# Reshaping a nanobody against an Archaeoglobi metal-binding protein

The starting design is a 120-residue nanobody that sits across a mostly helical face of a metal-binding protein from Archaeoglobi. All structures and binding outcomes here come from computer prediction, with no laboratory measurement behind them.

Target sequence: MQKEEVVVLHLVLFHVKRILEEAGIANGHFRAYENLGISPVNINRSKSDHKKAVLLLCKGIAEVFRTNQAKLLQNPRIKESIEMAKIIAH

Starting nanobody: EVQLAESGGGLVEPGGSLRLSCAASGRVDRIFLMGWGRQAPGKQRELVATIFRFGETLYVDSVKGRFTISRDNAKNTVYLQMNSLKPEDTAVYYCNAVHRTSEGRLKLSWGQGTQVTVSS

The two are predicted to dock like this:
């Protein structure tokens, strides 16, 4: 995966995190990501830094979904963002 | 695929304001997010502001509280309202979009840029 593609994935997954936070169900699952201190707008950070941020976002999203799956799939904003993340992962 | 056309750049005094516009055309149904980047002389290009399909926004820290990104979905146009401009905001400003290609991949595309100069 090219660095630009990793940065795009970081942007999309950051968007999912913000939707989950706005819905009040993030429940601290993004603490490791936040402690990393890498924003997707910092595109000059290394590819490795963005990859680590992406992995931490995926972990947090997975934990939120494990406990809230049915409710989350009813939210059209979350549904569309997950579809976009799936496009990138392939 | 997707074409981006920026406008609204110019010369302004410190403390002044400018409003940039970016009209998207082509396969606009494939755009996931739009935004703005900038490149100052001798520096690397940086992202400045992003607006997502559902209206959420993200800003680089140096412009928070001074710049506002917005979108007119009917016109497929995003705007960057730049207030309280400083000399360090001088740069070529590029519109960008993340969009799906015909091959199913996501791509970040950039416009041609519009110059913003902040000086006395």
């Amino acid at each position: 995966m090219q660095k630009e593609e990793v940065v795009v994935l970081h942007l999309v997954l950051f968007h999912v995190k913000r939707i989950l936070e706005e819905a009040g169900i993030a429940n601290g699952h993004f603490r490791a990501y936040e402690n990393l201190g890498i924003s997707p707008v910092n595109i000059n950070r290394s590819k490795s830094d963005h990859k680590k941020a992406v992995l931490l976002l995926c972990k947090g999203i997975a934990e939120v979904f494990r406990t809230n799956q049915a409710k989350l799939l009813q939210n059209p904003r979350i549904k569309e963002s997950i579809e976009m993340a799936k496009i990138i992962a392939h | 695929e997707v074409q981006l056309a920026e406008s609204g750049g110019g010369l302004v005094e410190p403390g002044g304001s400018l409003r940039l516009s970016c009209a998207a055309s082509g396969r606009v149904d494939r755009i996931f997010l739009m935004g703005w980047g900038r490149q100052a002389p001798g520096k690397q290009r940086e992202l400045v502001a992003t607006i997502f399909r559902f209206g959420e926004t993200l800003y680089v820290d140096s412009v928070k509280g001074r710049f506002t990104i917005s979108r007119d979905n009917a016109k497929n146009t995003v705007y960057l309202q730049m207030n309280s401009l400083k000399p360090e905001d001088t740069a070529v400003y590029y519109c960008n979009a993340v969009h799906r290609t015909s091959e199913g991949r996501l791509k970040l595309s950039w416009g041609q840029g519009t110059q913003v100069t902040v000086s006395s």

Numbering runs sequentially along each chain, without an antibody scheme. The binder's CDR2 loop lies against the target's Leu11, Phe14, His15, Arg18, Arg77 and Glu80. CDR1 meets target Val12 and Met84, while CDR3 covers Glu4, Val8, Met84, Ile87 and Ile88. The framework rests on the target loop around Val41 and Ile43.

Each variant makes replacements in the parent sequence, the best binder so far, and is compared with it.

## L58Y + R100Y + L108M

Problem: What does this trio across CDR2 and CDR3 do?

Solution: Predicted binding is about level, so the parent stays. Tyr58 hydrogen-bonds to target His15 and reaches Arg18, but gives up leucine's contacts with Pro40 and Val41. Tyr100 still meets target Ile87, and Met108 keeps the backbone hydrogen bond to Glu4.

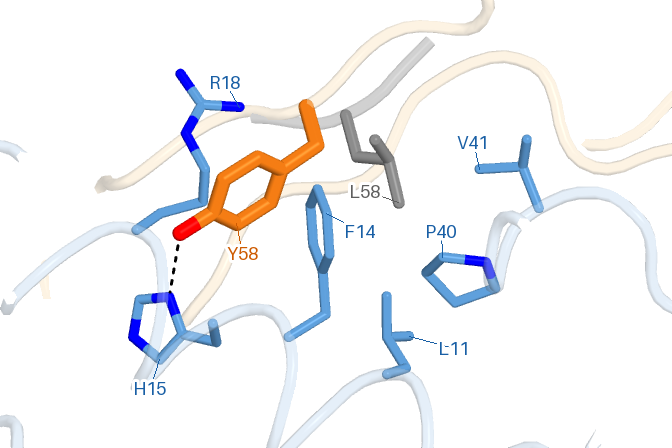
L58Y near target Phe14, His15 and Val41, with the old side chain gray, the new one orange and target residues blue. Here and below, any dashes link polar atoms that lie close in one sampled model; some don't hold up in repeat predictions, and the text doesn't count them.

## F52E

Problem: Can an acid stand in for a CDR2 ring?

Solution: The calculation is indifferent, and Phe52 stays. Glu52 leaves target Leu11, keeps His15, and adds Ile19 and a salt bridge to Arg77. The binder's Leu33 settles against Leu11, perhaps compensating for the missing ring.

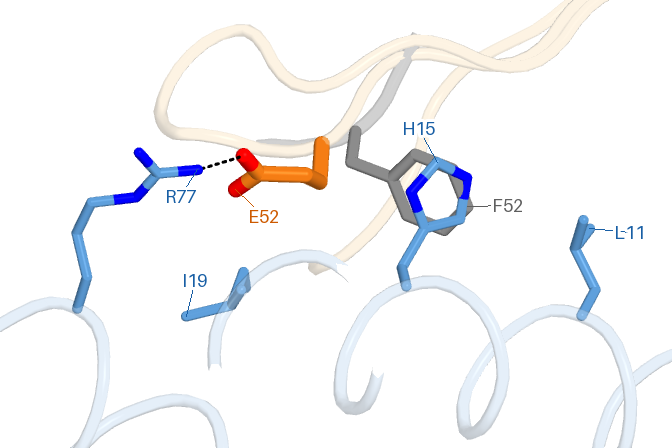
F52E with target Leu11, His15 and Arg77.

## F54Y

Problem: Does a hydroxyl matter at CDR2 position 54?

Solution: Predicted binding hardly moves, and the parent is kept. Tyr54 still leans on target Arg77 and exchanges packing against Glu80 for a hydrogen bond, apparently an even trade.

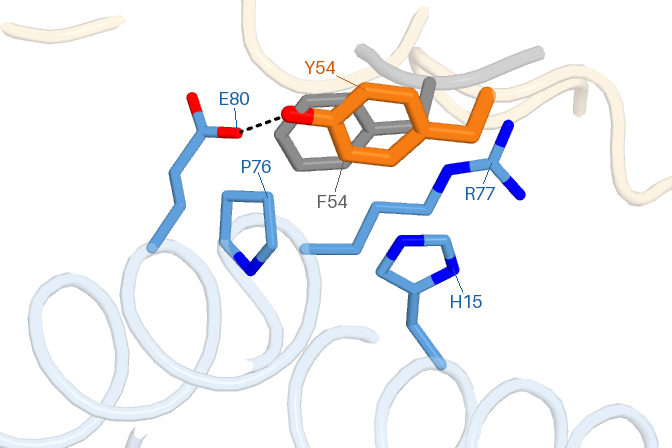
F54Y with target Arg77 and Glu80.

## E56V + L58Q + L108E

Problem: How does redistributing polar and nonpolar side chains fare?

Solution: The variant is a predicted loss and is dropped. Val56 moves to target Arg18 and Ile19, forfeiting the Arg77 salt bridge. Gln58 trades target Pro40 and Val41 for a hydrogen bond to Ser39. Glu108 loses its backbone bond to target Glu4 and lies against nonpolar Val8. Any of these could contribute.

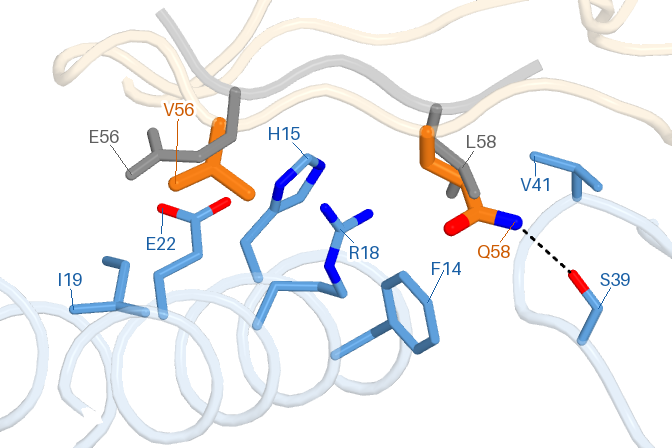
L58Q and E56V with target Phe14, Arg18, Ile19 and Ser39.

## F54M

Problem: What about a flexible, nonpolar side chain at 54?

Solution: The prediction is essentially unchanged, so Phe54 remains. Met54 holds target Arg77 without reaching Glu80, suggesting that phenylalanine's contact with that acid contributes little.

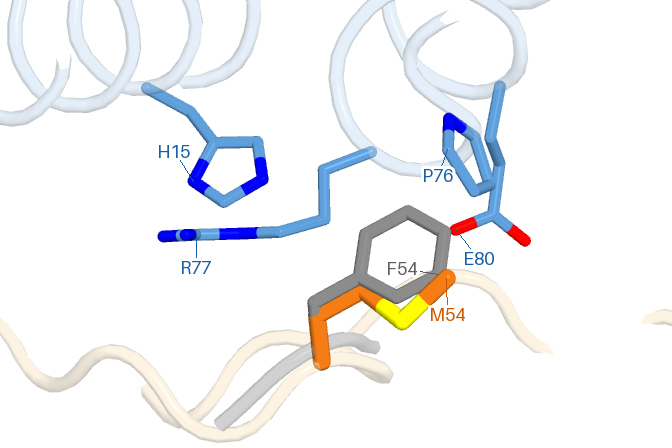
F54M with target Arg77 and Glu80.

## L108H

Problem: How does histidine fit this CDR3 position?

Solution: It is neutral in the calculation and is not adopted. His108 loses the contacts with target Glu4 and only grazes Val8, while the binder's Arg105 loses its salt bridge to Glu5. This edge of the interface seems forgiving.

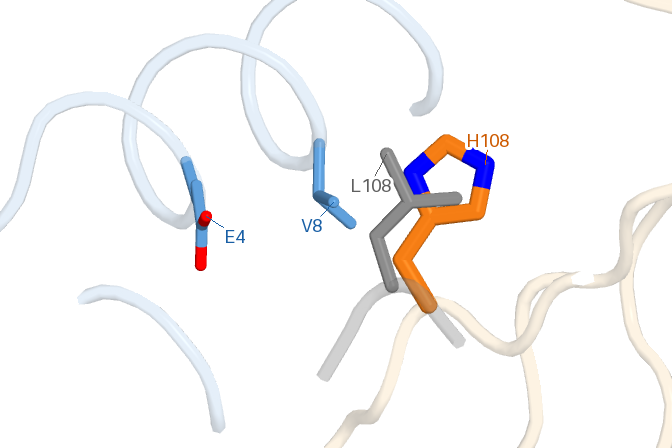
L108H with target Glu4 and Val8.

## L33V + F54R + T57A

Problem: What follows from changing CDR1 and CDR2 together?

Solution: The calculation disfavors the combination, and the parent stands. Previously, Leu33 brushed target Leu11, Phe54 lay against Arg77 and Glu80, and Thr57's backbone bonded to Arg18. The variant cannot be placed reliably on the target, so no contacts explain the result.

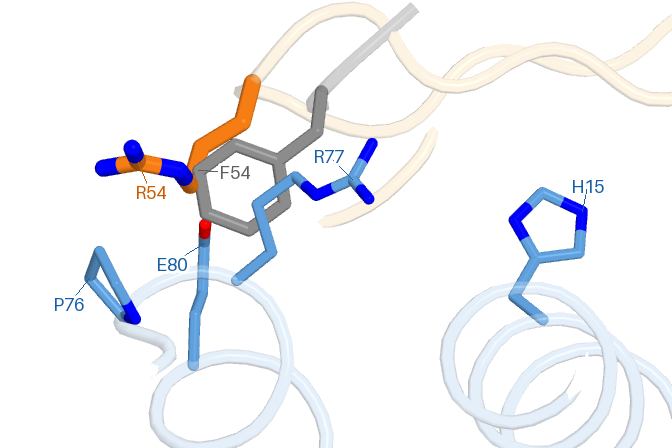
F54R with target Arg77 and Glu80.

## R53E

Problem: What happens when CDR2's arginine reverses charge?

Solution: The replacement is predicted to diminish binding and is discarded. Arg53 formed a salt bridge with target Glu80, whereas Glu53 only skims His15 and Arg77. Losing that pairing, and bringing an acid toward another acid, is the likely cost.

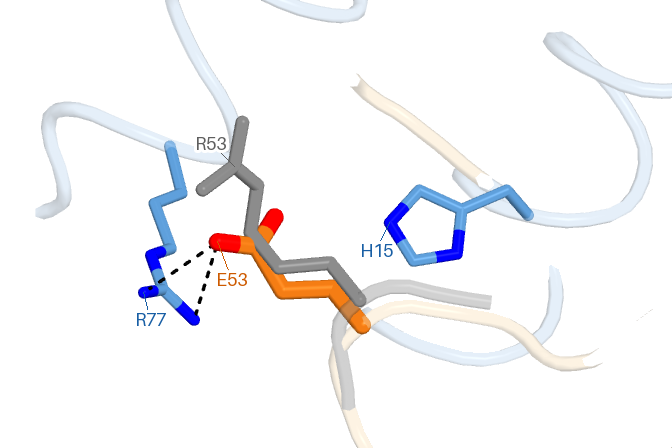
R53E with target His15 and Arg77, the old binder overlaid on the new pose.

## F32Y + F54W + L108M

Problem: How do two larger aromatics and a methionine perform?

Solution: They give a predicted gain and become the parent sequence. Trp54 extends to target Pro76, keeps Arg77 and hydrogen-bonds to Glu80, combining a broad ring with a donor. In CDR1, Tyr32 keeps target Met84 but lets go of Val12, and Met108 retains the backbone bond to Glu4. The credit cannot be divided among them.

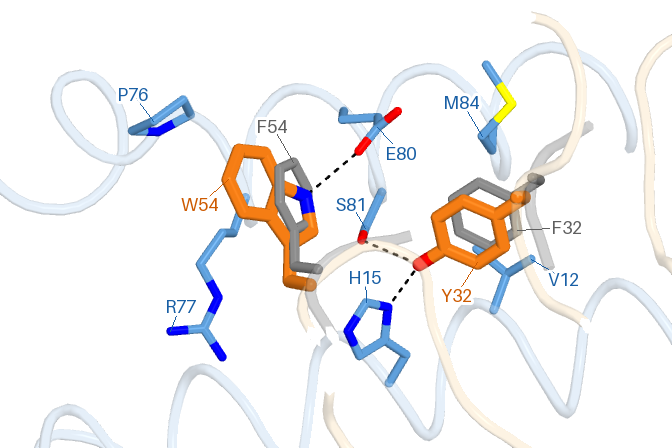
F54W and F32Y with target Pro76, Arg77, Glu80 and Met84.

## F52I + L58I + Y59D

Problem: What do two isoleucines and an aspartate do in CDR2?

Solution: Binding is predicted to weaken, so none is kept. Ile52 retains target His15 but loses Leu11. Ile58 leaves target Phe14, Pro40 and Val41 for His15, and Asp59 lacks tyrosine's faint touch on Val41. Reduced nonpolar coverage may be responsible.

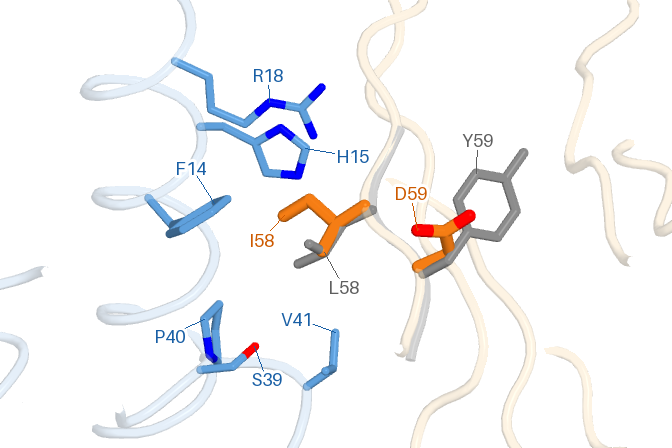
L58I and Y59D with target Phe14, His15, Pro40 and Val41.

## Y32W + R53M + Y59F

Problem: How does a more hydrophobic set compare?

Solution: This is a predicted loss, leaving the parent in place. Trp32 still meets target Met84, but neither Met53 nor Phe59 makes a lasting contact. Target Glu80 loses both its salt bridge and its hydrogen bond from Trp54. That echoes R53E, though Met53 is not tested alone.

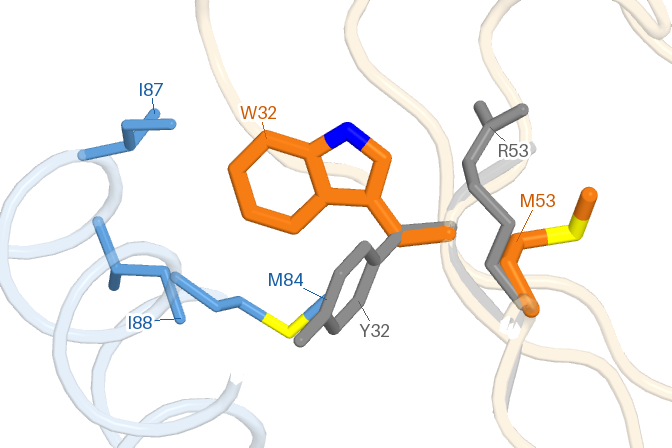
Y32W and R53M with target Met84, Ile87 and Ile88, the old binder overlaid on the new pose.

## L106I

Problem: Does moving a side-chain branch matter in CDR3?

Solution: L106I is predicted to boost binding and is carried forward. Ile106 keeps target Met84 and Ile88 and exchanges Val8 for Ile87, while the binder's Met108 takes over Val8. The nonpolar patch seems better fitted, even though binder Arg105 loses its salt bridge to Glu5.

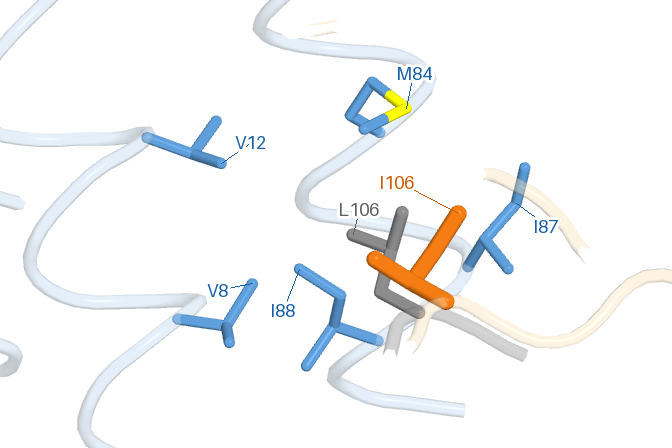
L106I with target Val8, Met84, Ile87 and Ile88.

## L33R + E56F + G104V

Problem: What comes of adding bulk to all three loops?

Solution: The result is a large predicted loss, and the parent is retained. Phe56 spreads over target His15, Arg18, Ile19 and Glu22 but cannot reproduce glutamate's hydrogen bond to His15 or salt bridge to Arg77. Arg33 brings a charge against target Leu11, a plausible penalty. Val104, like glycine, makes only glancing contact near target Ile87.

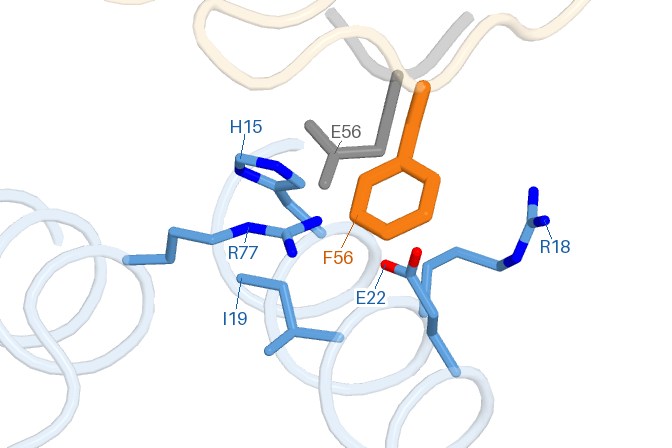
E56F with target His15, Arg18, Ile19 and Glu22.

## L33R + E56Y + L58I

Problem: How does Arg33 fare with different partners?

Solution: The calculation strongly disfavors this variant, which is set aside. Tyr56 bonds to target Arg18 instead of His15 and Arg77, and Ile58 loses Pro40. Arg33 again meets target Leu11, and the parent's hydrogen bonds from Tyr32 to target His15 and Ser81 disappear. Both large losses share Arg33 and an aromatic at 56, so those effects cannot be separated.

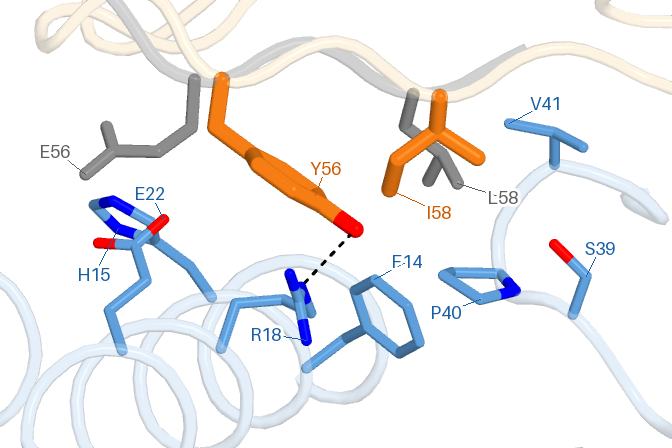
E56Y and L58I with target Phe14, Arg18 and Val41.

## W54E

Problem: What if position 54 offers an acid to target Arg77?

Solution: Predicted binding diminishes, and Trp54 stays. Glu54 does form that salt bridge, plus a hydrogen bond to target His15, but loses Pro76 and Glu80. The binder's Glu56 shifts from His15 to Arg18. The new charge pairs apparently fall short of what tryptophan supplied.

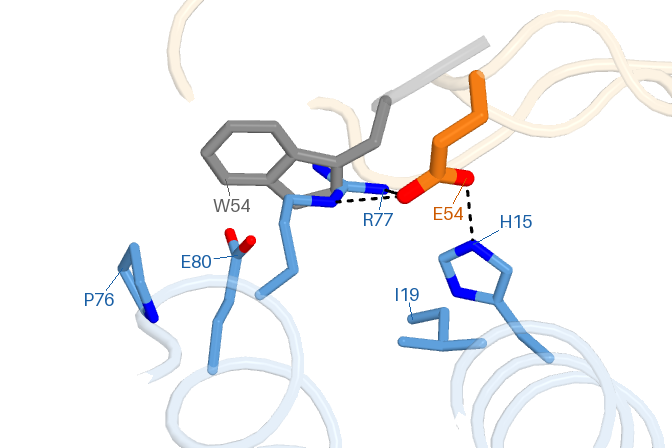
W54E with target His15, Pro76, Arg77 and Glu80.

## F52Y

Problem: What does a hydroxyl do at position 52?

Solution: The calculation favors it, making this the new parent sequence. Tyr52 preserves the ring's contacts with target Leu11 and His15 and adds a hydrogen bond to Leu11's backbone. Gaining a bond without surrendering that packing probably explains the benefit.

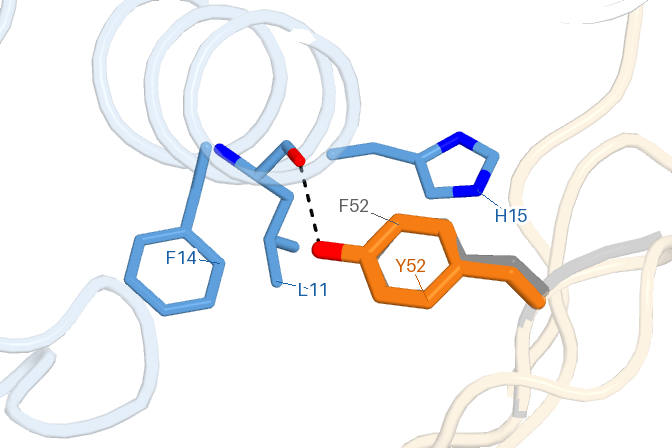
F52Y with target Leu11, Phe14 and His15.

## E56Q

Problem: What does removing the charge at 56 change?

Solution: There is no clear predicted change, so Glu56 remains. Glutamate lay against target His15, close to the like-charged Glu22. Gln56 hydrogen-bonds to Glu22 but leaves His15, and the effects may cancel.

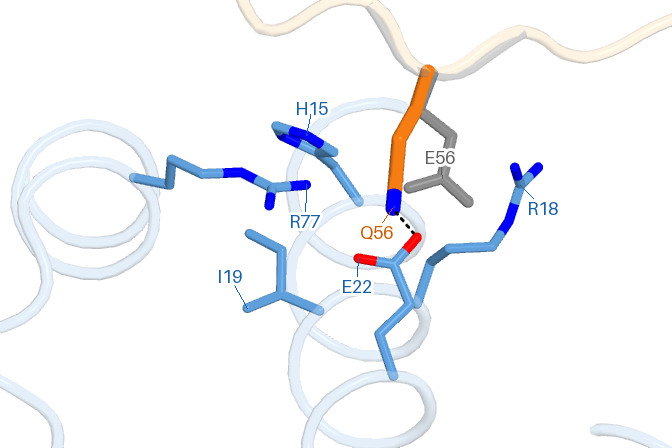
E56Q with target His15 and Glu22.

## Y52H

Problem: How does a smaller polar ring behave at 52?

Solution: It brings a predicted loss, and tyrosine is kept. His52 hydrogen-bonds to target His15 but loses both the packing and the backbone bond at Leu11, probably for lack of reach. The binder's Tyr32 also loses its bond to His15.

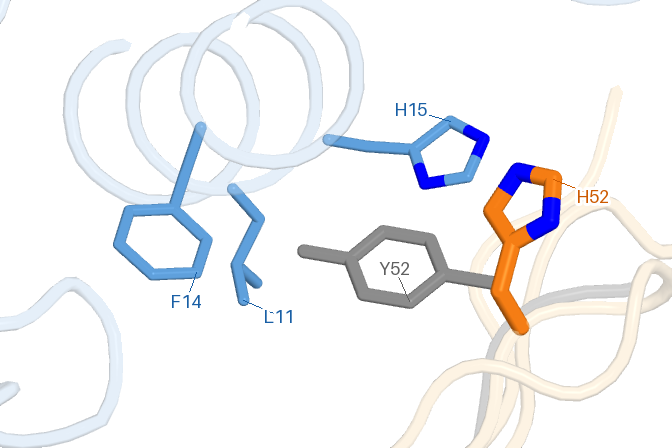
Y52H with target Leu11 and His15.

## R100K

Problem: Are arginine and lysine interchangeable at this CDR3 position?

Solution: They come out about even in the calculation, and Arg100 stays. Both rest against target Ile87, as tyrosine did earlier, suggesting that the carbon portion of the side chain provides the contact.

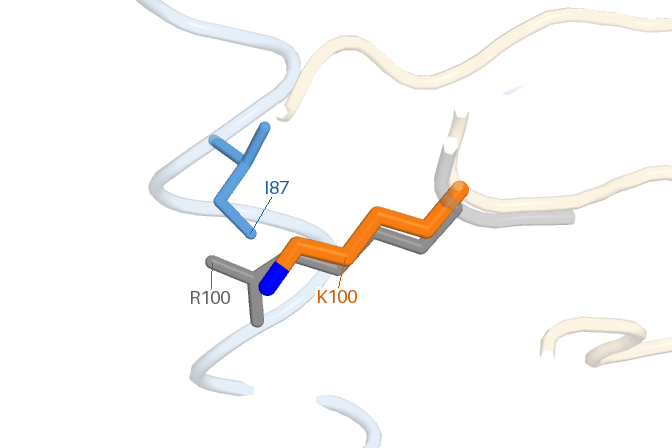
R100K with target Ile87.

## What this target wants from a binder

The best design carries F32Y + F52Y + F54W + L106I + L108M. Its modelled interface is confident, and it is predicted to bind far better than the start.

Final nanobody: EVQLAESGGGLVEPGGSLRLSCAASGRVDRIYLMGWGRQAPGKQRELVATIYRWGETLYVDSVKGRFTISRDNAKNTVYLQMNSLKPEDTAVYYCNAVHRTSEGRIKMSWGQGTQVTVSS

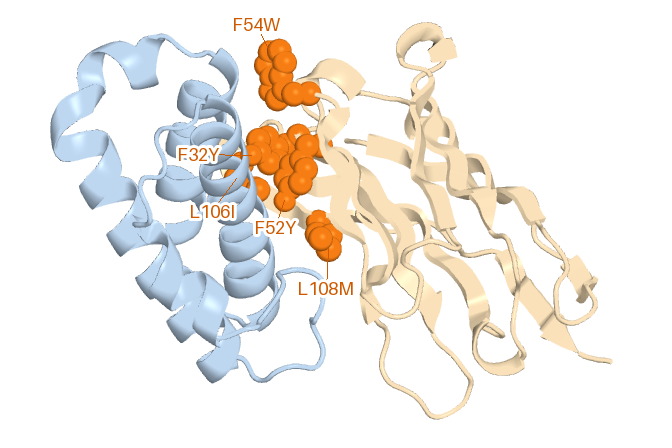
The final complex, with the target pale blue, the binder pale orange and side chains that differ from the start as orange spheres.

The predictions favor aromatics that both pack and hydrogen-bond at the center of the interface. Binder Tyr52 reaches target Leu11, and Trp54 spans Pro76, Arg77 and Glu80. Tyr32 bonds to target His15 and Ser81, although its benefit is never isolated. Position 53 is best left as arginine, paired with target Glu80.

On the flanks, the predictions favor isoleucine at 106 against target Met84, Ile87 and Ile88, and support keeping Leu58 over Phe14, Pro40 and Val41. Position 56 accepts glutamate or glutamine, while 100 and 108 tolerate some variety.

The calculation argues against an acid at 53 or in place of Trp54, and against histidine in place of Tyr52. It most strongly disfavors variants combining Arg33 with an aromatic at 56. A new salt bridge or hydrogen bond offers little predicted benefit here when it displaces existing packing.